# A minibinder for a bacterial GNAT family N-acetyltransferase

The target is a bacterial GNAT family N-acetyltransferase.

Target sequence: MNSAAQDPYSTASTQTASSADPKIRPAELDDLKAIIAIYDYAIAHTTATFDTEPRSEESQRTWFNQHGEAYPLLVAQTEDQIVGWAALSPWSDRCSYKTTAEVSIYIEKGHQGRGTGTRLMEALLKAGRQAGLHSAVARIVEGNPASIHLHEKAGFRKGGVMQEAGYKFGCYLDVIIMEKLLDGSRK

Starting binder: MEIRFETREEQERIVYELIEEFQEILRKKPGDSGYLRRSAAFAEELFEAEDAEEFQRKYEAFMREEAAR

The predicted pose of the binder on its target:
Amino acid sequence: MNSAAQDPYSTASTQTASSADPKIRPAELDDLKAIIAIYDYAIAHTTATFDTEPRSEESQRTWFNQHGEAYPLLVAQTEDQIVGWAALSPWSDRCSYKTTAEVSIYIEKGHQGRGTGTRLMEALLKAGRQAGLHSAVARIVEGNPASIHLHEKAGFRKGGVMQEAGYKFGCYLDVIIMEKLLDGSRK
Amino acid sequence: MEIRFETREEQERIVYELIEEFQEILRKKPGDSGYLRRSAAFAEELFEAEDAEEFQRKYEAFMREEAAR
């Protein structure tokens, strides 16, 4: 169940009928189970999220319903399998934050390092700009250099560190704040 | 070791695999923040390699160090 990742600026490969590259599209409700399965793996096996237990079905559905045209949620799909997802979620319910969103991106185990994350990020940020979002913020737990690298490639900058803001696997962990202006300019 | 990582895609795949292994080790032996930080720093070095030859040198140095543990 693996697909080859590609650098977006590399020579385009000729695709045969199999088309190993995932299709990036908006998420649908039927995708939620797969989205959560990918996230639950990260909960149990990584420091990529500070959640330590699977969320309830009600919480999952509430989270899904926060997304749509205004706050994109995308999936990467190969054949009939969801192999990754990415979201821009409301940063805060305070109205002045309406155009600021938090980035989340997760790739299925065994599909990492194939360019899927880069393609999801590119599509997500494009959808966010089209939705009128101005600022994207990521909270990246220390010990996740692949995530930092992915965000740097997408043009995010480190904006600060919340020291020892989380605790997981017996360690207090910093949270690195990364940020990007989606329309490319400060006002 | 004869394995070479010529393309950026190949290089990133192996770095992701290393990171996954590092995370699993931390999960099984909680509390070793020194290991977490050292392994993350090494993965960052690999991501920062400017070309395939620099990547290869850094990767081989890491594998030698790991084999000596």

Every structure here is a prediction, and every judgment of binding is computed, not measured.

## The first helix and its polar partners

The first variant puts aspartate in place of the binder's Glu12, which hydrogen-bonds to target His149 and forms a salt bridge with target Lys153. It ranks about the same, so the starting design remains the incumbent. Aspartate keeps both interactions and lies against His149, suggesting that either acid can reach.

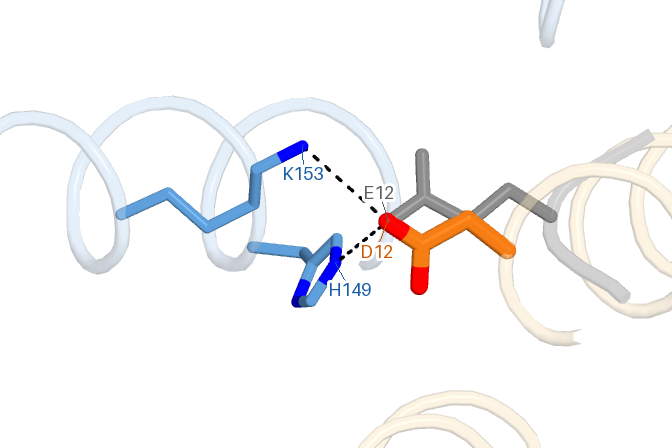
Aspartate (orange) in place of Glu12 (gray), with target His149 and Lys153 (blue). Dashes in these pictures mark polar contacts in a single prediction; some don't hold up in repeat predictions, and the text doesn't count them.

Next come glutamate in place of Arg27, which rests against target His45 and Phe169, and leucine in place of Asp32, a loop residue grazing target Cys171. Computed binding goes down. No reliable bound arrangement emerges; the charge reversal may be responsible, but the edits cannot be separated.

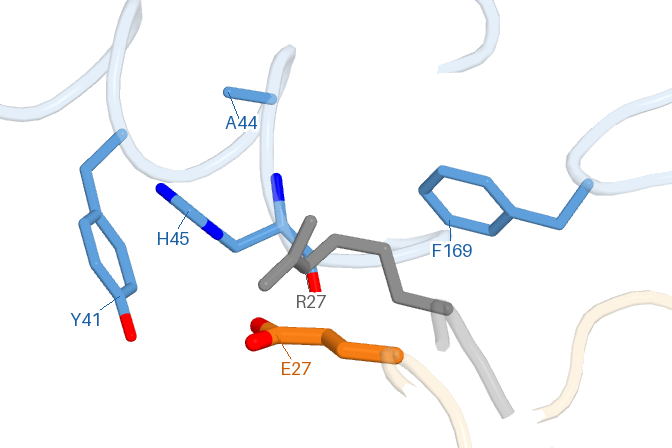
Glutamate in place of Arg27, with target Tyr41, Ala44, His45 and Phe169.

Tyrosine in place of Glu20 removes a salt bridge to target Lys109. The ranking is essentially unchanged, and the edit is set aside. The ring meets target Tyr41, Lys109 and Gln112 and hydrogen-bonds to Gln112, apparently an even trade for the ion pair.

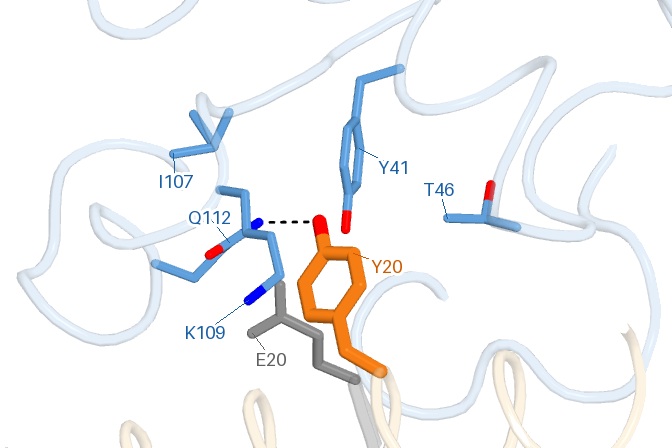
Tyrosine in place of Glu20, with target Tyr41, Lys109 and Gln112.

## Around target Pro145 and Thr47

One variant combines lysine in place of Glu9, leucine in place of Ala40, phenylalanine in place of Glu44 and tryptophan in place of Phe47. Glu9 skims target Gly113 and Arg114; the others, on the second helix, cover target Pro145 and its surroundings. This is a poorer predicted binder, and its placement is uncertain. Enlarging neighboring side chains together may crowd the proline.

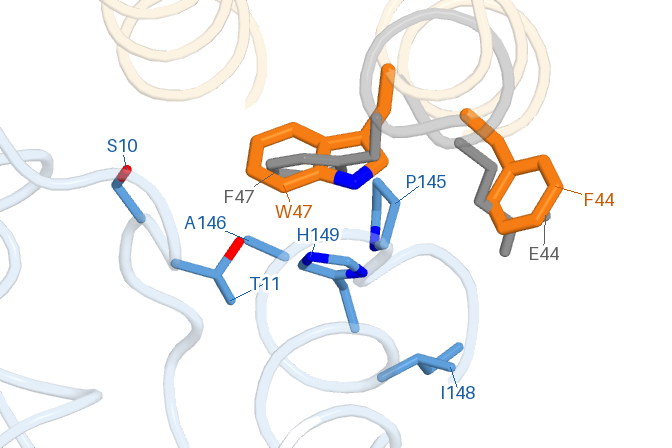
Tryptophan in place of Phe47 and phenylalanine in place of Glu44, with target Pro145, Ala146, Ile148 and His149.

Isoleucine in place of Gln23 removes an amide that lies against target Thr46 and hydrogen-bonds to the target's Thr47 side chain and the backbone of Thr47 and Gly143. The variant ranks worse. Isoleucine only brushes this patch, probably leaving its polar groups without a partner.

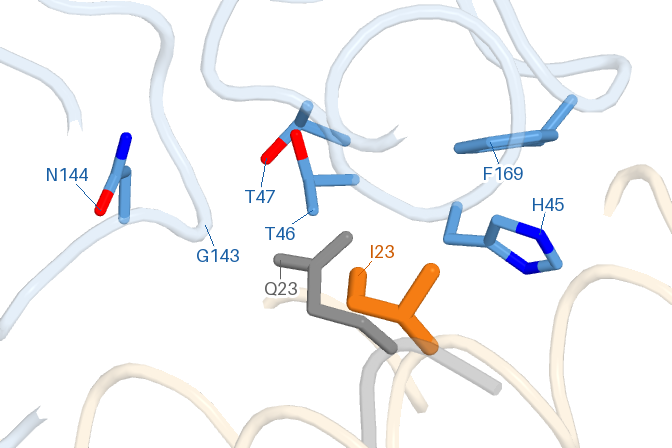
Isoleucine in place of Gln23, with target Thr46, Thr47 and Gly143.

Another variant carries glutamine in place of Glu12, aspartate in place of Arg13, valine in place of Gly31 and histidine in place of Arg37. On the target, the old residues respectively pair with Lys153, touch Gly113 near the like-charged Arg114, bond backbone to backbone with Phe169, and pair with Glu142. Computed binding drops sharply, with no dependable model of the complex. Valine may distort a loop that needs glycine's backbone freedom, though any of the edits could contribute.

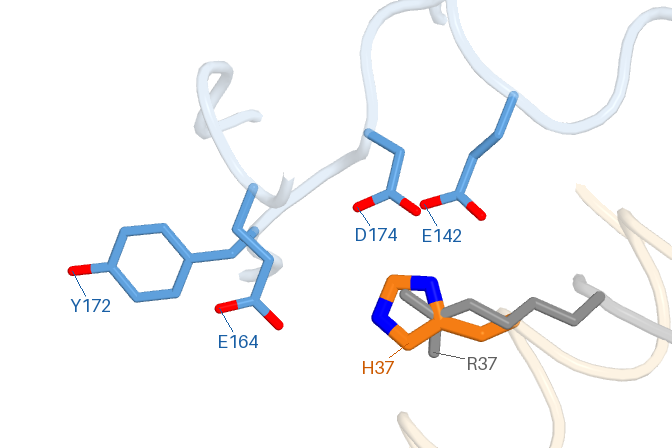
Histidine in place of Arg37, with target Glu142, Glu164, Tyr172 and Asp174.

Tyrosine in place of Glu20, the partner of target Lys109, returns alongside tyrosine in place of Leu36, which touches target Gly143. The pair ranks better and becomes the incumbent. Tyr20 sits much as before, also reaching target Thr46. Tyr36 spreads across target Thr47, Glu142, Gly143 and Leu173, hydrogen-bonding to Thr47 and the Glu142 backbone. Since Tyr20 alone makes little difference, the gain probably comes from Tyr36, perhaps with its help: a broad ring tipped with a hydroxyl suits this partly polar surface.

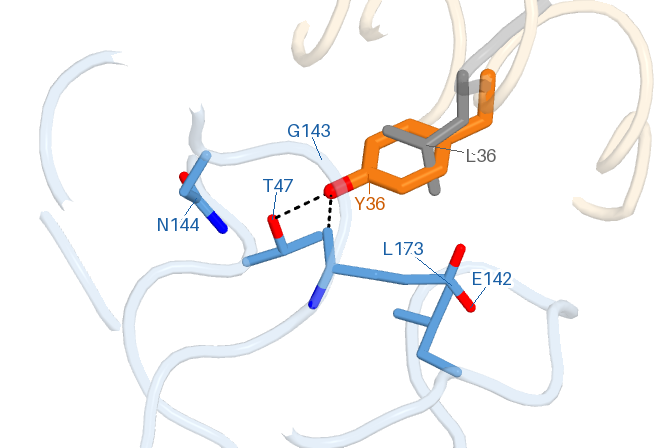
Tyrosine in place of Leu36, with target Thr47, Glu142, Gly143 and Leu173.

Alanine in place of Ile19 trims a side chain that leans on target Pro145. Computed binding goes down. Alanine makes no lasting contact, the binder shifts, and its Tyr20 and Gln23 lose hydrogen bonds. Position 19 may therefore help hold its neighbors in register.

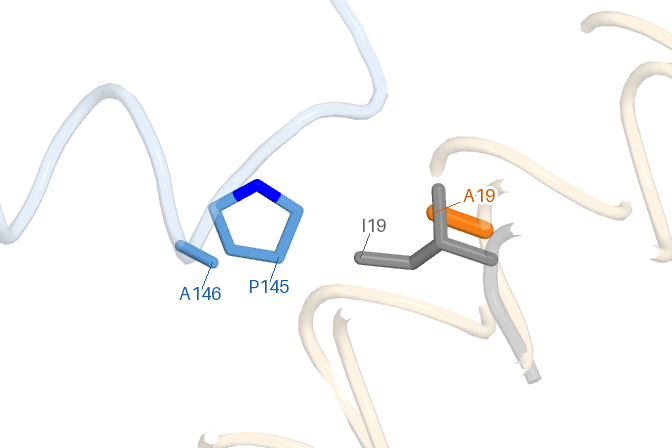
Alanine in place of Ile19, with target Pro145 and Ala146.

Leucine in place of Ile19 offers target Pro145 the same volume in a different shape. It too ranks worse. Leucine makes only glancing contact, and binder Gln23 loses its hydrogen bond to target Asn144. Branching close to the backbone may matter more here than bulk.

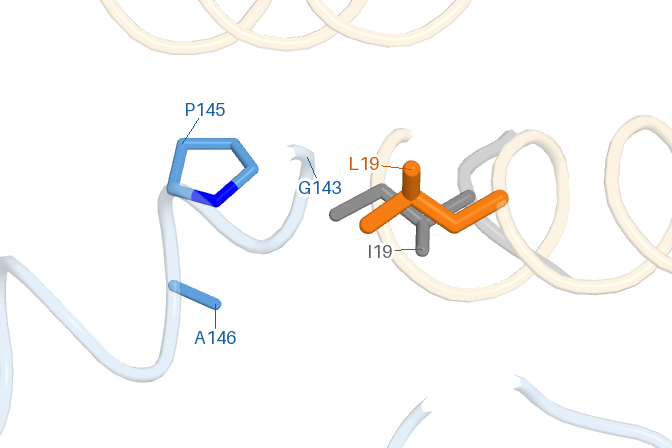
Leucine in place of Ile19, with target Gly143, Pro145 and Ala146.

## The binder's loop and target Phe169

Serine in place of Pro30 alters a loop residue lying against target Phe169. The result is a poorer predicted binder. Serine gains a hydrogen bond to the Phe169 backbone, but binder Leu26 and Tyr36 lose some packing. Proline's rigidity plausibly helps shape the loop.

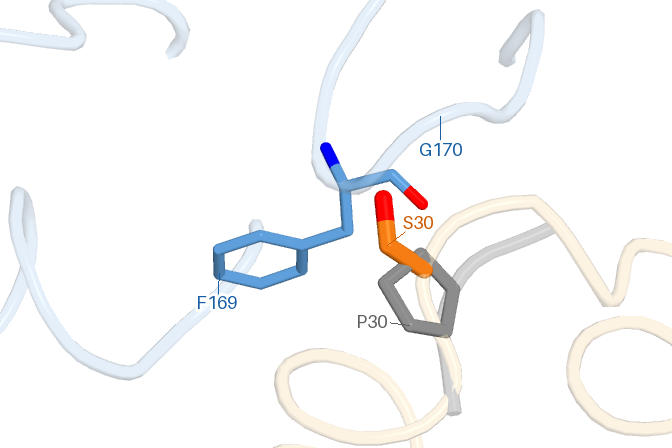
Serine in place of Pro30, with target Phe169 and Gly170.

The next variant has glutamate in place of Arg8, phenylalanine in place of Leu26, arginine in place of Asp32 and histidine in place of Arg37. Arg8 and Asp32 are marginal contacts, Leu26 sits against target Phe169 and Cys171, and Arg37 engages target Glu142 and the Tyr172 backbone. It ranks far worse. With its position on the target unresolved, contacts cannot explain why.

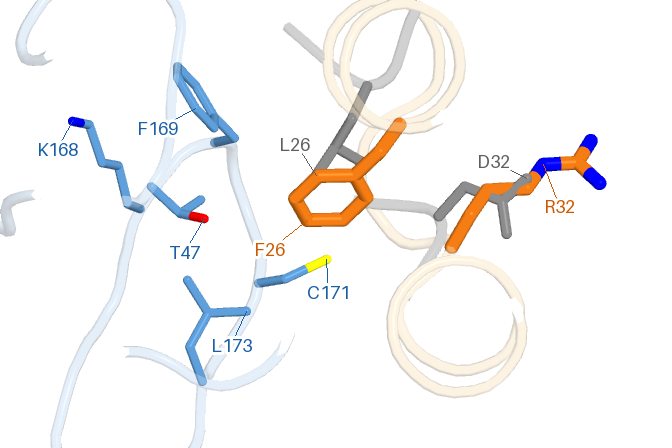
Phenylalanine in place of Leu26 and arginine in place of Asp32, with target Lys168, Phe169 and Cys171.

Valine in place of Leu26 shortens the side chain facing target Phe169 and Cys171. Computed binding goes up, and valine joins both tyrosines in the incumbent. It only grazes those target residues, binder Pro30 eases off Phe169, and binder Glu17 gains a salt bridge to target Lys109. The local contacts do not explain the gain; a smaller residue may let the binder settle better elsewhere.

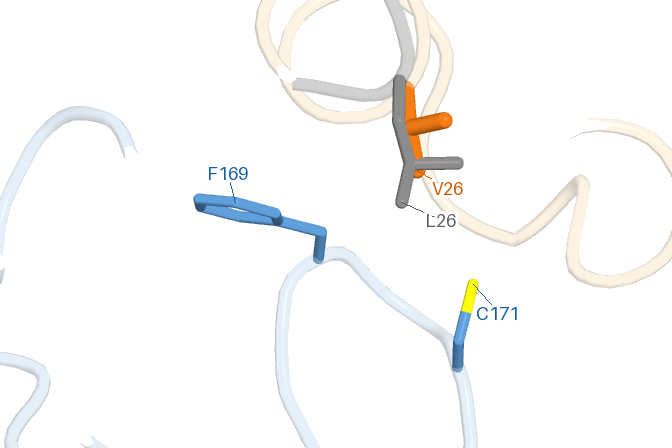
Valine in place of Leu26, with target Phe169 and Cys171.

## The center of the interface and its flanks

Glutamate in place of Tyr20 and leucine in place of Tyr36 restore the starting residues, removing rings that hydrogen-bond to target Gln112, Thr47 and Glu142. The variant ranks worse. The binder shifts, Glu20 scarcely reaches target Lys109, and Leu36 keeps much of the packing without the hydrogen bonds. This supports a role for the tyrosines as anchors, without separating them.

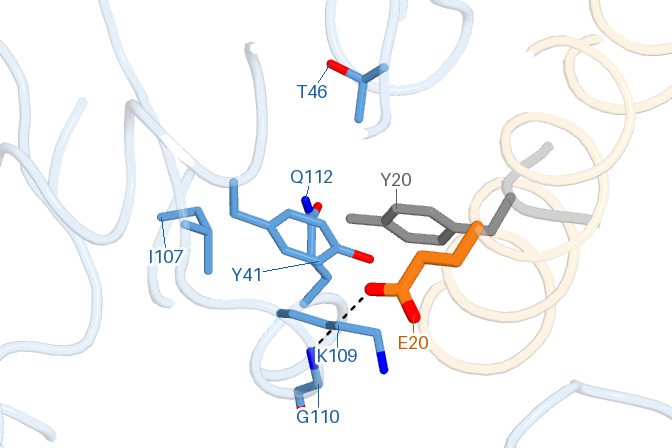
Glutamate in place of Tyr20, with target Tyr41, Thr46, Lys109 and Gln112.

Leucine in place of Gln23 comes with lysine in place of Arg27. The glutamine bonds to target Thr47, Gly143 and Asn144, while the arginine lies along target His45 and Phe169. Computed binding falls. Lys27 keeps the Phe169 contact and hydrogen-bonds to target Ala44 and His45, but Leu23 merely rests on target Thr46. As with isoleucine earlier, the missing amide is a likely cause.

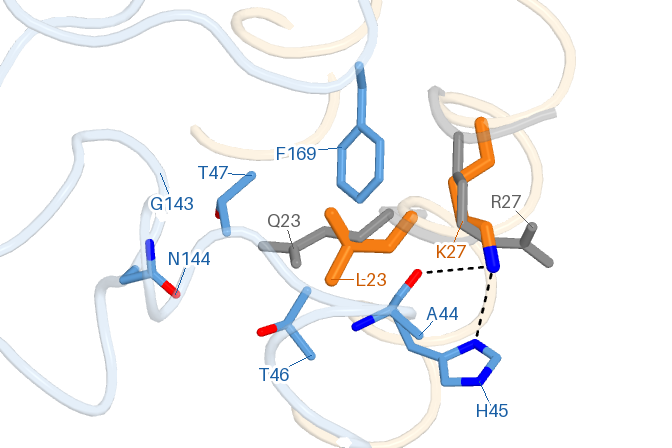
Leucine in place of Gln23 and lysine in place of Arg27, with target Ala44, His45, Thr46, Thr47 and Phe169.

A further variant brings tyrosine in place of Ile19, leucine in place of Arg27, histidine in place of Tyr36 and lysine in place of Arg37. The old residues span the site, touching target Pro145, His45, Phe169, Thr47 and Glu142. It is a far poorer predicted binder and finds no trustworthy fit, perhaps because several supports change at once.

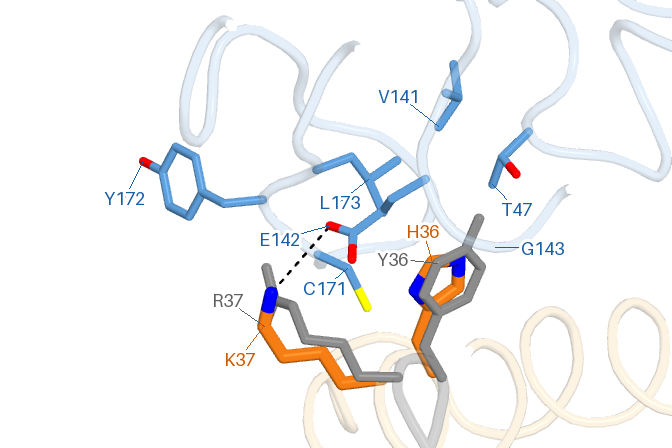
Histidine in place of Tyr36 and lysine in place of Arg37, with target Thr47, Glu142, Tyr172 and Leu173.

Methionine in place of Pro30 accompanies serine in place of Glu48. Both old residues make only faint contact, the proline with target Phe169 and Gly170, the glutamate with target His149. The variant ranks far worse and cannot be placed reliably. Given the earlier result with serine at position 30, a loosened loop is plausible, although the Glu48 edit may contribute.

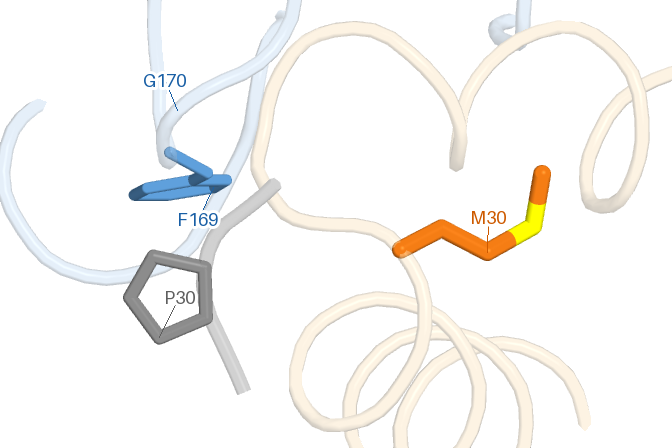
Methionine in place of Pro30, overlaid on the incumbent's pose, with target Phe169 and Gly170.

Methionine in place of Tyr16 is combined with valine in place of Ile19, glutamine in place of Arg37 and leucine in place of Phe42. Tyr16 covers target Gln112, Gly113 and Ala146, Ile19 meets target Pro145, Arg37 pairs with target Glu142, and Phe42 has no consistent target contact. Computed binding goes up, and all four edits are kept. Met16 covers the same patch, Val19 skims target Gly143, Gln37 hydrogen-bonds to Glu142, and Leu42 stays off the interface. Binder Ala43 regains contact with target Pro145, and binder Arg13 no longer sits close to target Arg114. Smaller side chains may ease the fit while valine preserves branching near the backbone, but no single edit can be credited.

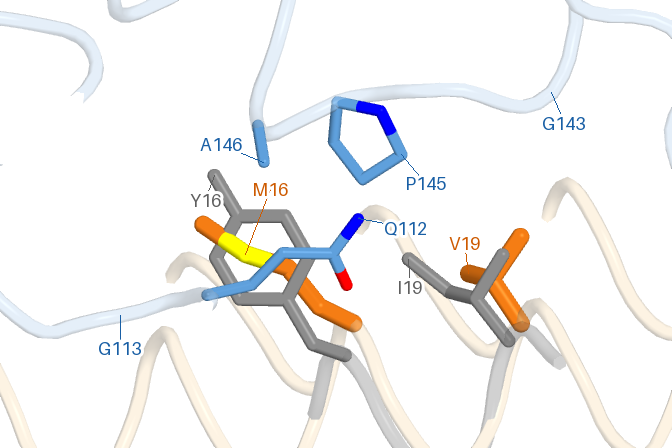
Methionine in place of Tyr16 and valine in place of Ile19, with target Gln112, Gly113, Gly143, Pro145 and Ala146.

## The whole interface

This incumbent is the best design overall, carrying Met16, Val19, Tyr20, Val26, Tyr36, Gln37 and Leu42. It ranks far better than the start, and its interface is predicted with confidence.

Final binder: MEIRFETREEQERIVMELVYEFQEIVRKKPGDSGYYQRSAALAEELFEAEDAEEFQRKYEAFMREEAAR

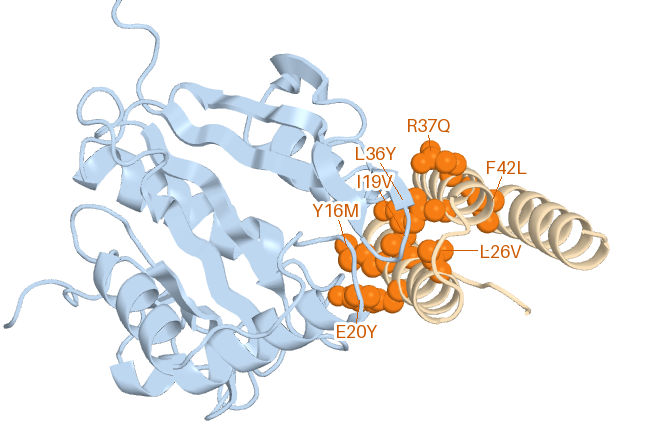
The final complex, with the target pale blue, the binder pale orange and side chains that differ from the start as orange spheres.

The predictions favor a binder that combines packing with hydrogen bonds around target Thr47, using an amide at binder position 23 and tyrosine at 36. Tyrosine at 20 extends the contact toward target Tyr41 and Gln112, though alone it brings no gain. Near target Phe169, they favor keeping binder Arg27 and the Pro30–Gly31 loop, with compact valine at 26.

On the other flank, binder Met16 and Phe47 supply nonpolar cover around target Ala146, with Ala43 against target Pro145. Position 19 appears to suit isoleucine or valine. Position 37 can meet target Glu142 with a neutral amide, at least alongside the accompanying edits.

The predictions disfavor aliphatic residues at 23, alanine or leucine at 19, replacing Pro30, and removing both Tyr20 and Tyr36. More tentatively, since the edits come in groups, they argue against an acid at 27 and added bulk facing target Pro145.